# Shaping a nanobody against ribosomal protein bL17

The target is bL17, a protein of the large subunit of the bacterial ribosome. The site spans several of its strands, along with neighboring loop and helix residues.

Target sequence: MARRNIRGKTGVRFKAGWTKAKNKSMLRNVVSELIVYGRVKVTHATAKQLVSLADRLVTYAKRGDLHSRRLAARYVRPIIADKKTGQTALQKLFDEVAPRYVDRNGGYTRILKLDNREGDNAPICLVELV

Starting nanobody: QVQLVESGGGLVQAGGSLRLSCAASGFTFSRKTFHWYRQAPGKEREWVAAITSRSGIKHYADSVKGRFTISRDNAKNTVYLQMNSLKPEDTAVYYCNVRDYEGAGYLGDYWGQGTQVTVSA

This is the structural model for those sequences.
Amino acid sequence: MARRNIRGKTGVRFKAGWTKAKNKSMLRNVVSELIVYGRVKVTHATAKQLVSLADRLVTYAKRGDLHSRRLAARYVRPIIADKKTGQTALQKLFDEVAPRYVDRNGGYTRILKLDNREGDNAPICLVELV
Amino acid sequence: QVQLVESGGGLVQAGGSLRLSCAASGFTFSRKTFHWYRQAPGKEREWVAAITSRSGIKHYADSVKGRFTISRDNAKNTVYLQMNSLKPEDTAVYYCNVRDYEGAGYLGDYWGQGTQVTVSA
Repeated sequence: MARRNIRGKTGVRFKAGWTKAKNKSMLRNVVSELIVYGRVKVTHATAKQLVSLADRLVTYAKRGDLHSRRLAARYVRPIIADKKTGQTALQKLFDEVAPRYVDRNGGYTRILKLDNREGDNAPICLVELV
Repeated sequence: QVQLVESGGGLVQAGGSLRLSCAASGFTFSRKTFHWYRQAPGKEREWVAAITSRSGIKHYADSVKGRFTISRDNAKNTVYLQMNSLKPEDTAVYYCNVRDYEGAGYLGDYWGQGTQVTVSA
């Protein structure tokens, strides 16, 4: 619904020297951590992007069909969520995470402001699945 | 070795109060963000509150906001949860949690054993 990248130039602002590909790679990493561990510590700028991506991925997983699984796989890294069973992050998203939210439409994460990072005073947040 | 030990749970009537404690050992307490979670029978573990490492920022779940107060005493390595105006819905095992990070990278969770809180109607 809301557009975050309407015409490429105006949707998402990147730091100097930062590319769209590098940003996507970072988002894939942090959303995969969010799925596996339920919480991830990120900058506030990253948290805003992450919330949108996480909502989309949970929506795909709630649909549960093969097409939705393929769409989710574009972002979710092929990392292991549970070494004991061999469960992947994508399996966890579809089999454990999405079922929690059958009665909820959107808003699957919360953002908690943490202390700023000491070195550069960057605003840091905890993003977690509700 | 890292240890978190909760205490202060018990049986209380609706409208009453309890104060939970989480004693921490085996790490540098003042650098950690602490969380309280709770889990009612047959339900998933639910986040309740958090307090940041410099004790300046407190967060609460909407269901407890205005009734619960999280605090910490760095000299005693202890985190507290003051629970006022308790409701039967607050009945749960309450857990203290610290999540370990190196920078932004997740390294692991530490959980206490939990303390039972039962609120009778």

All structures and binding effects described here are inferred by computation rather than measured. Residues are numbered sequentially along each chain, not by an antibody scheme. Each variant is made from the current lead, the best design so far.

## Variant 1

True or false: with Y to K at position 101, the binder is predicted to bind less well than the starting design.

Result: True. In CDR3, Y101 rests against target K41; with lysine, the binder cannot be placed reliably. Trading an aromatic ring for a positive charge beside another lysine is a plausible cause.

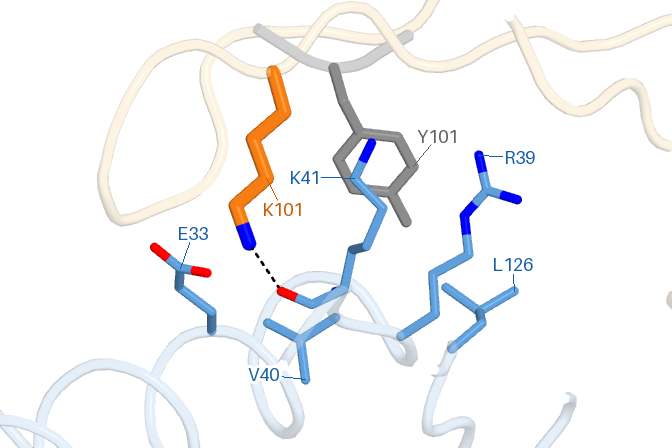
Y to K at position 101, with the old side chain gray, the new one orange and target residues, including R39, K41 and L126, blue. Each close-up shows one of several predicted models, with close polar atoms joined by dashes; the text follows the consensus of the predictions, so the two can differ.

## Variant 2

Would D to S at position 109 be a gain or a loss for binding?

Result: A predicted loss. D109 in CDR3 forms a salt bridge with target R39. Neutral serine cannot replace that pairing, which may be why no dependable binding arrangement emerges.

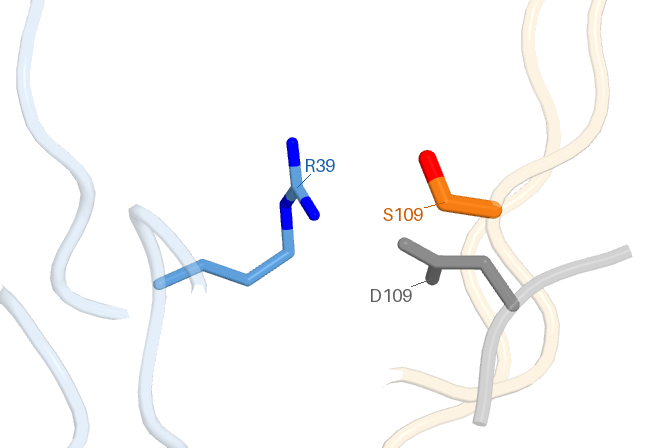
D to S at position 109, with target R39.

## Variant 3

With T to K at position 33 and R to P at position 99, is binding tightened or loosened?

Result: Loosened, by the look of the prediction. T33 in CDR1 only grazes target L114, while R99 in CDR3 hydrogen-bonds to the backbone of target Y37 and R39. The variant's placement is uncertain. Proline cannot donate those bonds and lysine may fit poorly, but their effects cannot be separated.

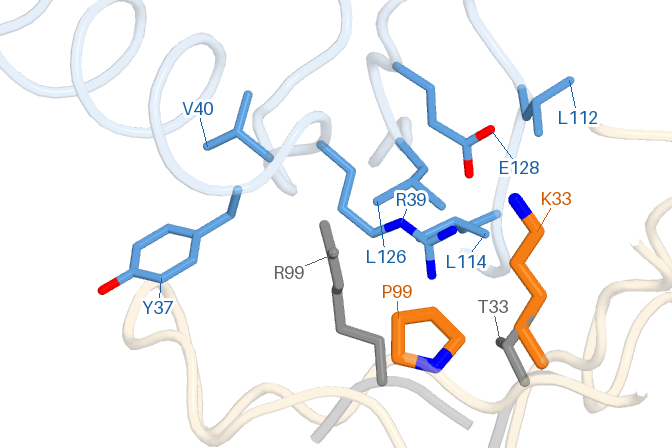
T to K at position 33 and R to P at position 99, with target residues including Y37, R39 and L114.

## Variant 4

Were the binder to carry H to Y at position 35, how would it fare against the current lead?

Result: It is expected to be on par. H35 in CDR1 lightly brushes target R39, L126 and E128. The larger tyrosine packs against L126 without evident benefit, so the starting design remains the lead.

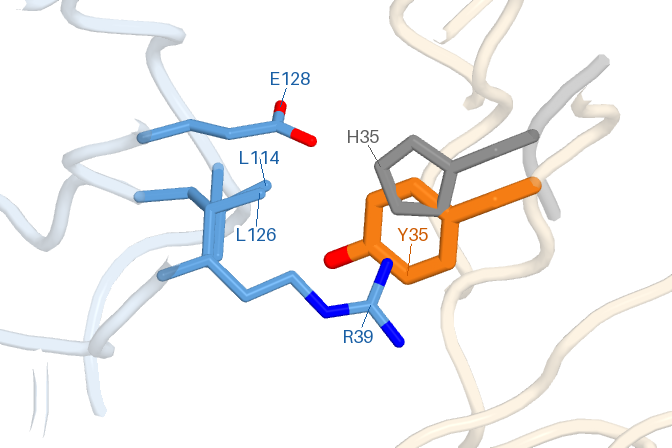
H to Y at position 35, with target R39, L114, L126 and E128.

## Variant 5

True or false: with R to T at position 99, the binder no longer binds as well as the current lead.

Result: False; it is predicted to bind better, and the change is kept. Despite its hydrogen bonds to the target backbone, binder R99 puts a positive charge close to target R39. Threonine still packs against R39 and hydrogen-bonds to it, probably gaining by removing the repulsion.

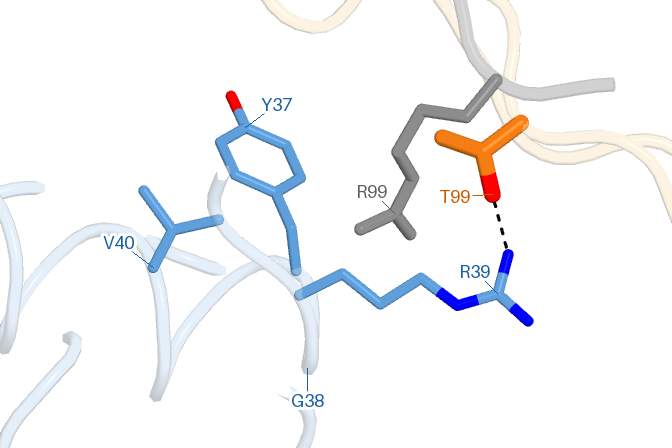
R to T at position 99, with target Y37, G38, R39 and V40.

## Variant 6

Would T to G at position 52, together with T to R at position 99, be a gain or a loss?

Result: A large predicted loss, with no reliable placement. Arginine undoes the previous improvement. In CDR2, glycine removes a side chain that packs against target L114 and hydrogen-bonds to target D115, which may add to the damage.

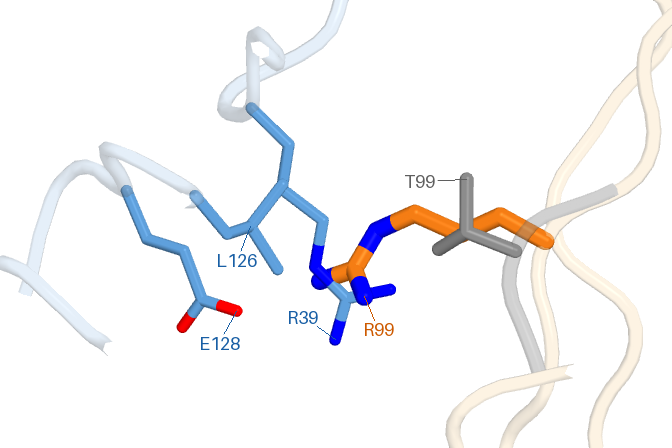
T to R at position 99, with the variant laid onto the earlier design's pose beside target R39, L126 and E128.

## Variant 7

With T to S at position 33 and S to Y at position 53, is binding tightened or loosened?

Result: Loosened, as modelled. Binder position 33 loses its faint touch on target L114. In CDR2, position 53 goes from grazing target D115 to a backbone hydrogen bond with it, and the binder's framework Y37 gains packing against target E128. These contacts do not explain the decline.

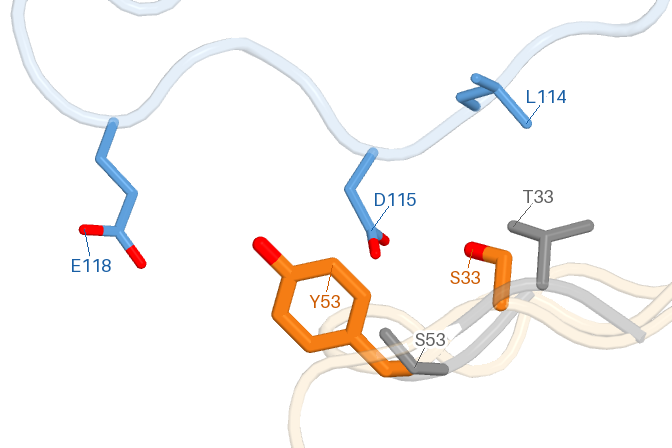
T to S at position 33 and S to Y at position 53, with target L114, D115 and E118.

## Variant 8

Were the binder to carry T to V at position 52 and Y to W at position 101, how would it fare?

Result: It is predicted to beat the current lead, and both changes carry forward. Valine gives up threonine's hydrogen bond to target D115 but packs against L114 and D115. In the outgoing lead, Y101 hydrogen-bonds to the backbone of target R39 and rests on L126; tryptophan instead spreads across target R39, V40, K41 and L126. Broader nonpolar contact may explain the gain, though neither change can be credited alone.

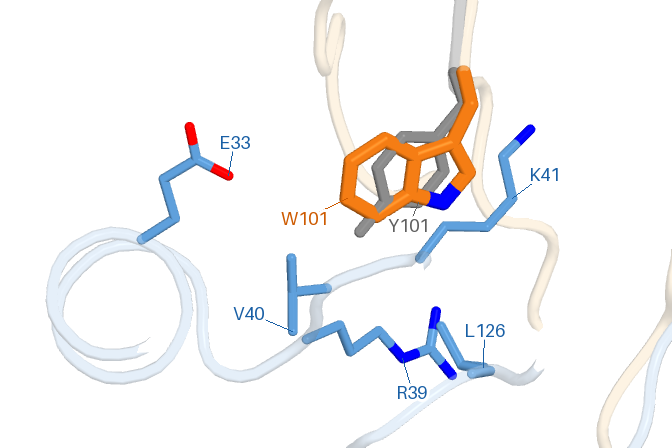
Y to W at position 101, with target E33, R39, V40, K41 and L126.

## Variant 9

True or false: with Y to K at position 106, the binder falls behind the current lead.

Result: True; predicted binding is weaker. Y106 in CDR3 lies against target Y37, whereas lysine finds no lasting partner. Binder W101 also loses packing with target R39 and V40, as does binder R54 with target E118, suggesting that the ring steadies the wider interface.

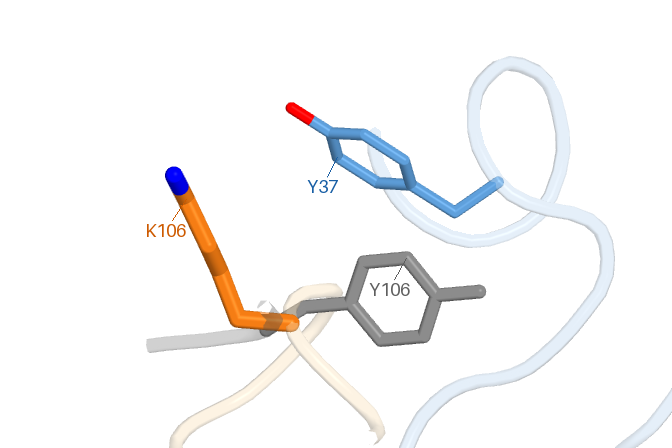
Y to K at position 106, with target Y37.

## Variant 10

Would R to N at position 54 be a gain or a loss?

Result: Neither one is predicted, and the lead stands. R54 in CDR2 forms salt bridges with target D115 and E118 and hydrogen-bonds to the backbone of N116. Asparagine merely brushes D115. The lost pairings may be worth little because water competes for charged groups.

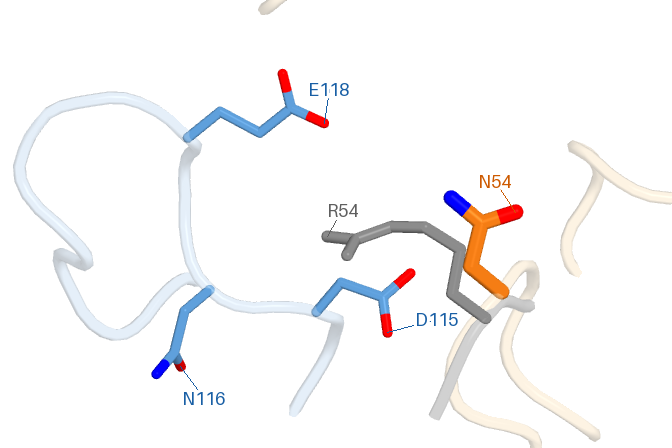
R to N at position 54, with target D115, N116 and E118.

## Variant 11

With A to F at position 104, is binding tightened or loosened?

Result: Tightened, according to the prediction, and this variant becomes the lead. A104 in CDR3 has no consistent target contact, while phenylalanine reaches target K41, V42 and I124. Its ring probably covers a nonpolar patch formed by valine, isoleucine and the hydrocarbon part of lysine.

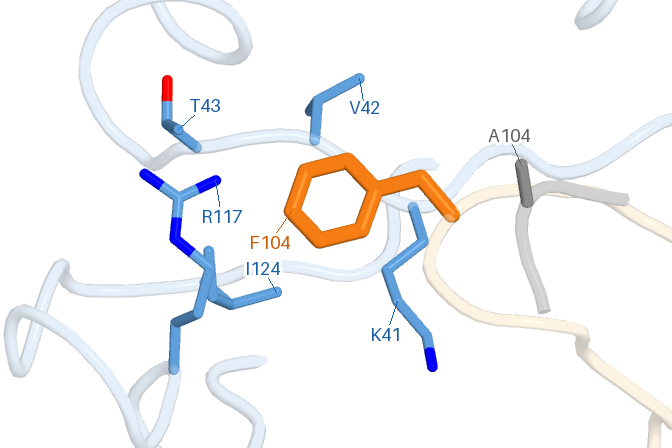
A to F at position 104, with the old binder laid onto the new pose beside target residues including K41, V42 and I124.

## Variant 12

Were the binder to carry I to V at position 57, how would it compare with the current lead?

Result: Likely on par in predicted binding, so isoleucine stays. I57 in CDR2 only skims target K113 and L114. The shorter valine loses that touch, which apparently contributes little.

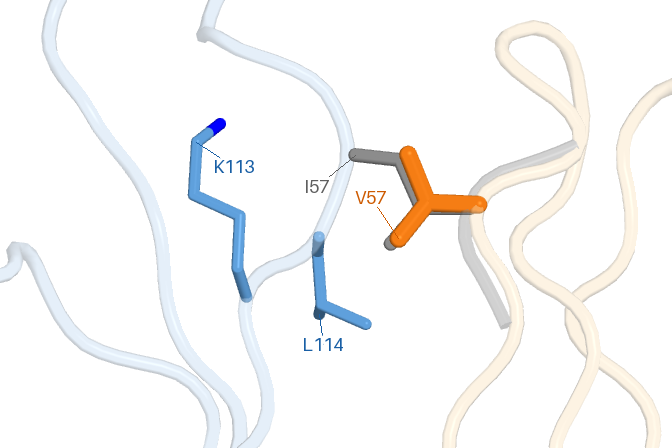
I to V at position 57, with target K113 and L114.

## Variant 13

True or false: with Y to F at position 106, the binder no longer matches the current lead.

Result: True; it is computed to bind less well. Y106 now packs against target Y37 and R39, but phenylalanine retains only Y37, and binder T99 loses its hydrogen bond to R39. Tyrosine's hydroxyl may help organize the contacts around that arginine.

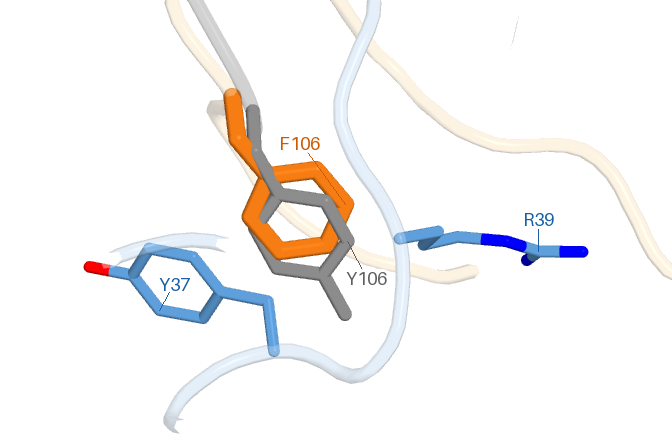
Y to F at position 106, with target Y37 and R39.

## Variant 14

Would R to S at position 54, together with G to S at position 56, be a gain or a loss?

Result: Neither, as modelled, and the changes are not kept. S54 hydrogen-bonds to target D115 but lacks arginine's salt bridge to E118. Position 56, also in CDR2, makes no stable contact either way. Elsewhere, gains and losses may cancel: binder T33 and I57 pick up packing, while binder S55 loses its bonds to target D115 and T99 its packing against target R39.

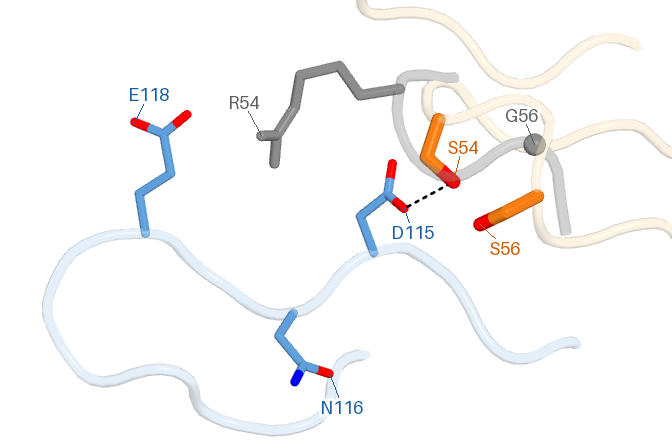
R to S at position 54 and G to S at position 56, with target D115, N116 and E118.

## Variant 15

With T to I at position 99, is binding tightened or loosened?

Result: Seemingly neither in the prediction, so threonine stays. Isoleucine keeps the packing against target R39 and trades the hydrogen bond for contact with target L126. This fits the idea that threonine's advantage over arginine comes mainly from being uncharged and compact.

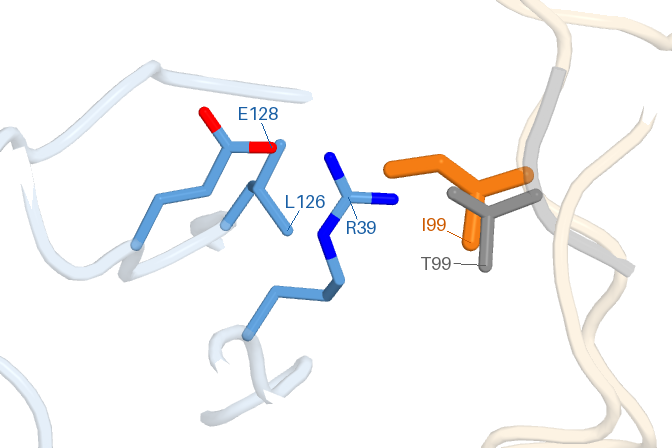
T to I at position 99, with target R39, L126 and E128.

## Variant 16

Were the binder to carry H to L at position 59, how would it fare?

Result: It is expected to do far worse than the current lead. H59 in CDR2 packs against target L112 and K113 and hydrogen-bonds to the K113 backbone. With leucine, no trustworthy complex emerges, suggesting that the bond, the flat ring or both anchor this side of the interface.

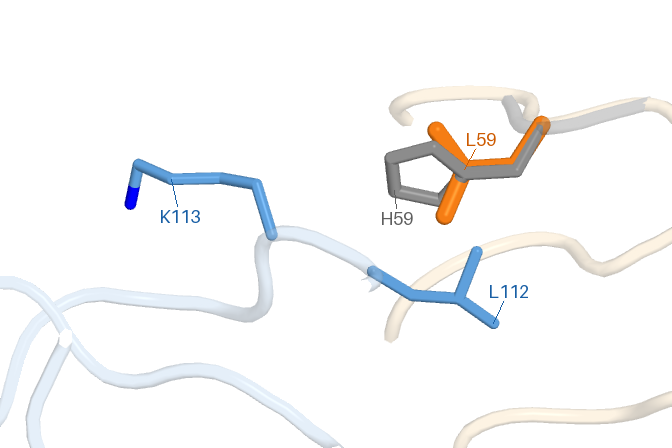
H to L at position 59, with the variant laid onto the earlier design's pose beside target L112 and K113.

## Variant 17

True or false: with R to S at position 54 and D to E at position 100, the binder no longer binds as well as the current lead.

Result: False; predicted binding is about the same, and the lead is unchanged. S54 again gives up the salt bridge to target E118 while hydrogen-bonding to D115. Neither acidic side chain at CDR3 position 100 engages the target steadily. Binder T33 and I57 gain packing, perhaps offsetting hydrogen bonds lost by binder Y37, S53 and S55.

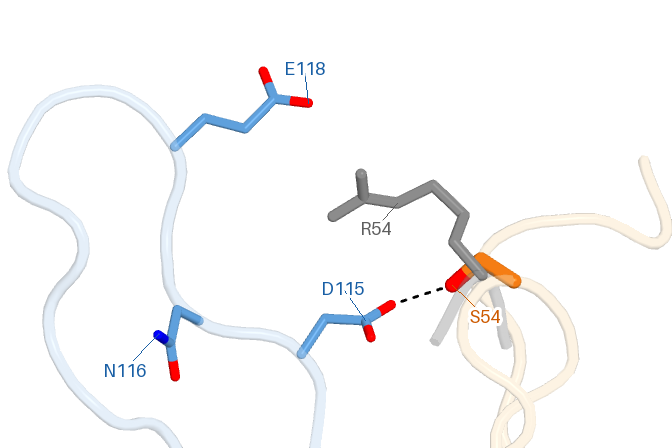
R to S at position 54, with target D115, N116 and E118.

## Variant 18

Would Y to R at position 106 be a gain or a loss?

Result: A large predicted loss. Arginine still lies against target Y37 but no longer against R39. Although binder H35 gains contact with target R39, binder F104 slips off target K41 and I124, and binder S53 loses its hydrogen bond to target D115. A positive charge near R39 plausibly unsettles CDR3.

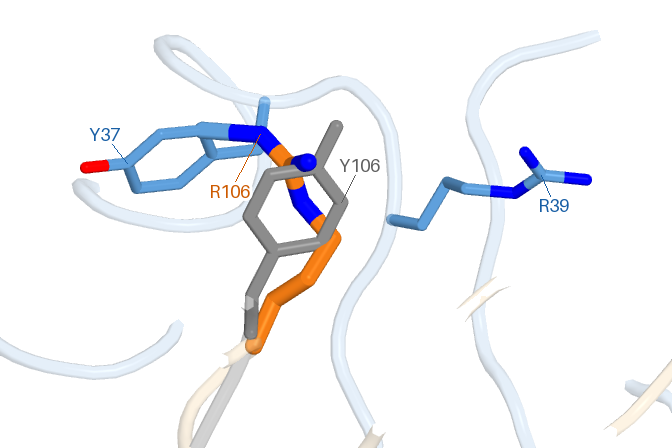
Y to R at position 106, with target Y37 and R39.

## What this target wants from a binder

The best design is variant 11, predicted to bind far better than the start. It carries T to V at position 52, R to T at position 99, Y to W at position 101 and A to F at position 104.

Final sequence: QVQLVESGGGLVQAGGSLRLSCAASGFTFSRKTFHWYRQAPGKEREWVAAIVSRSGIKHYADSVKGRFTISRDNAKNTVYLQMNSLKPEDTAVYYCNVTDWEGFGYLGDYWGQGTQVTVSA

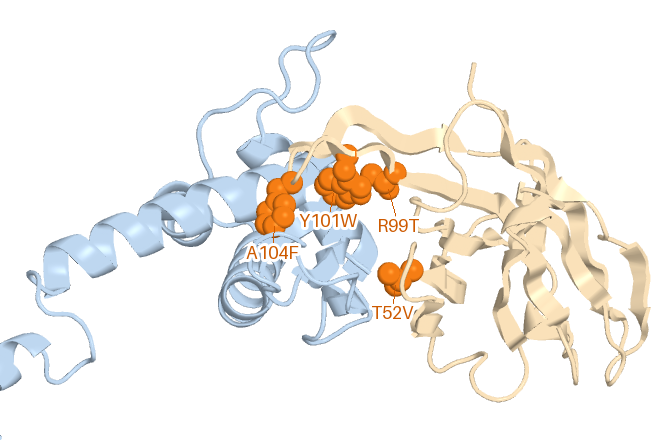
The whole final complex, with the target pale blue, the binder pale orange and side chains that differ from the start as orange spheres.

The predictions favor surrounding target R39 with acidic or neutral partners: a salt bridge from binder D109, hydrogen bonds from binder Y37 and N97, and threonine or isoleucine at position 99. They also favor an aromatic CDR3, with F104 over target K41, V42 and I124, tyrosine specifically at 106, and W101, whose benefit is seen only together with V52.

Across the site, binder H59 appears to be an anchor at the target K113 backbone, while framework W47 covers target R110 and L112. Binder V52 rests on target L114, and nearby serines hydrogen-bond to target D115. Positions 35, 54 and 57 tolerate the substitutions tried.

The predictions disfavor positive side chains at binder positions 99, 101 and 106, near target R39 and K41, as well as removing the charge of D109 or the polar ring of H59.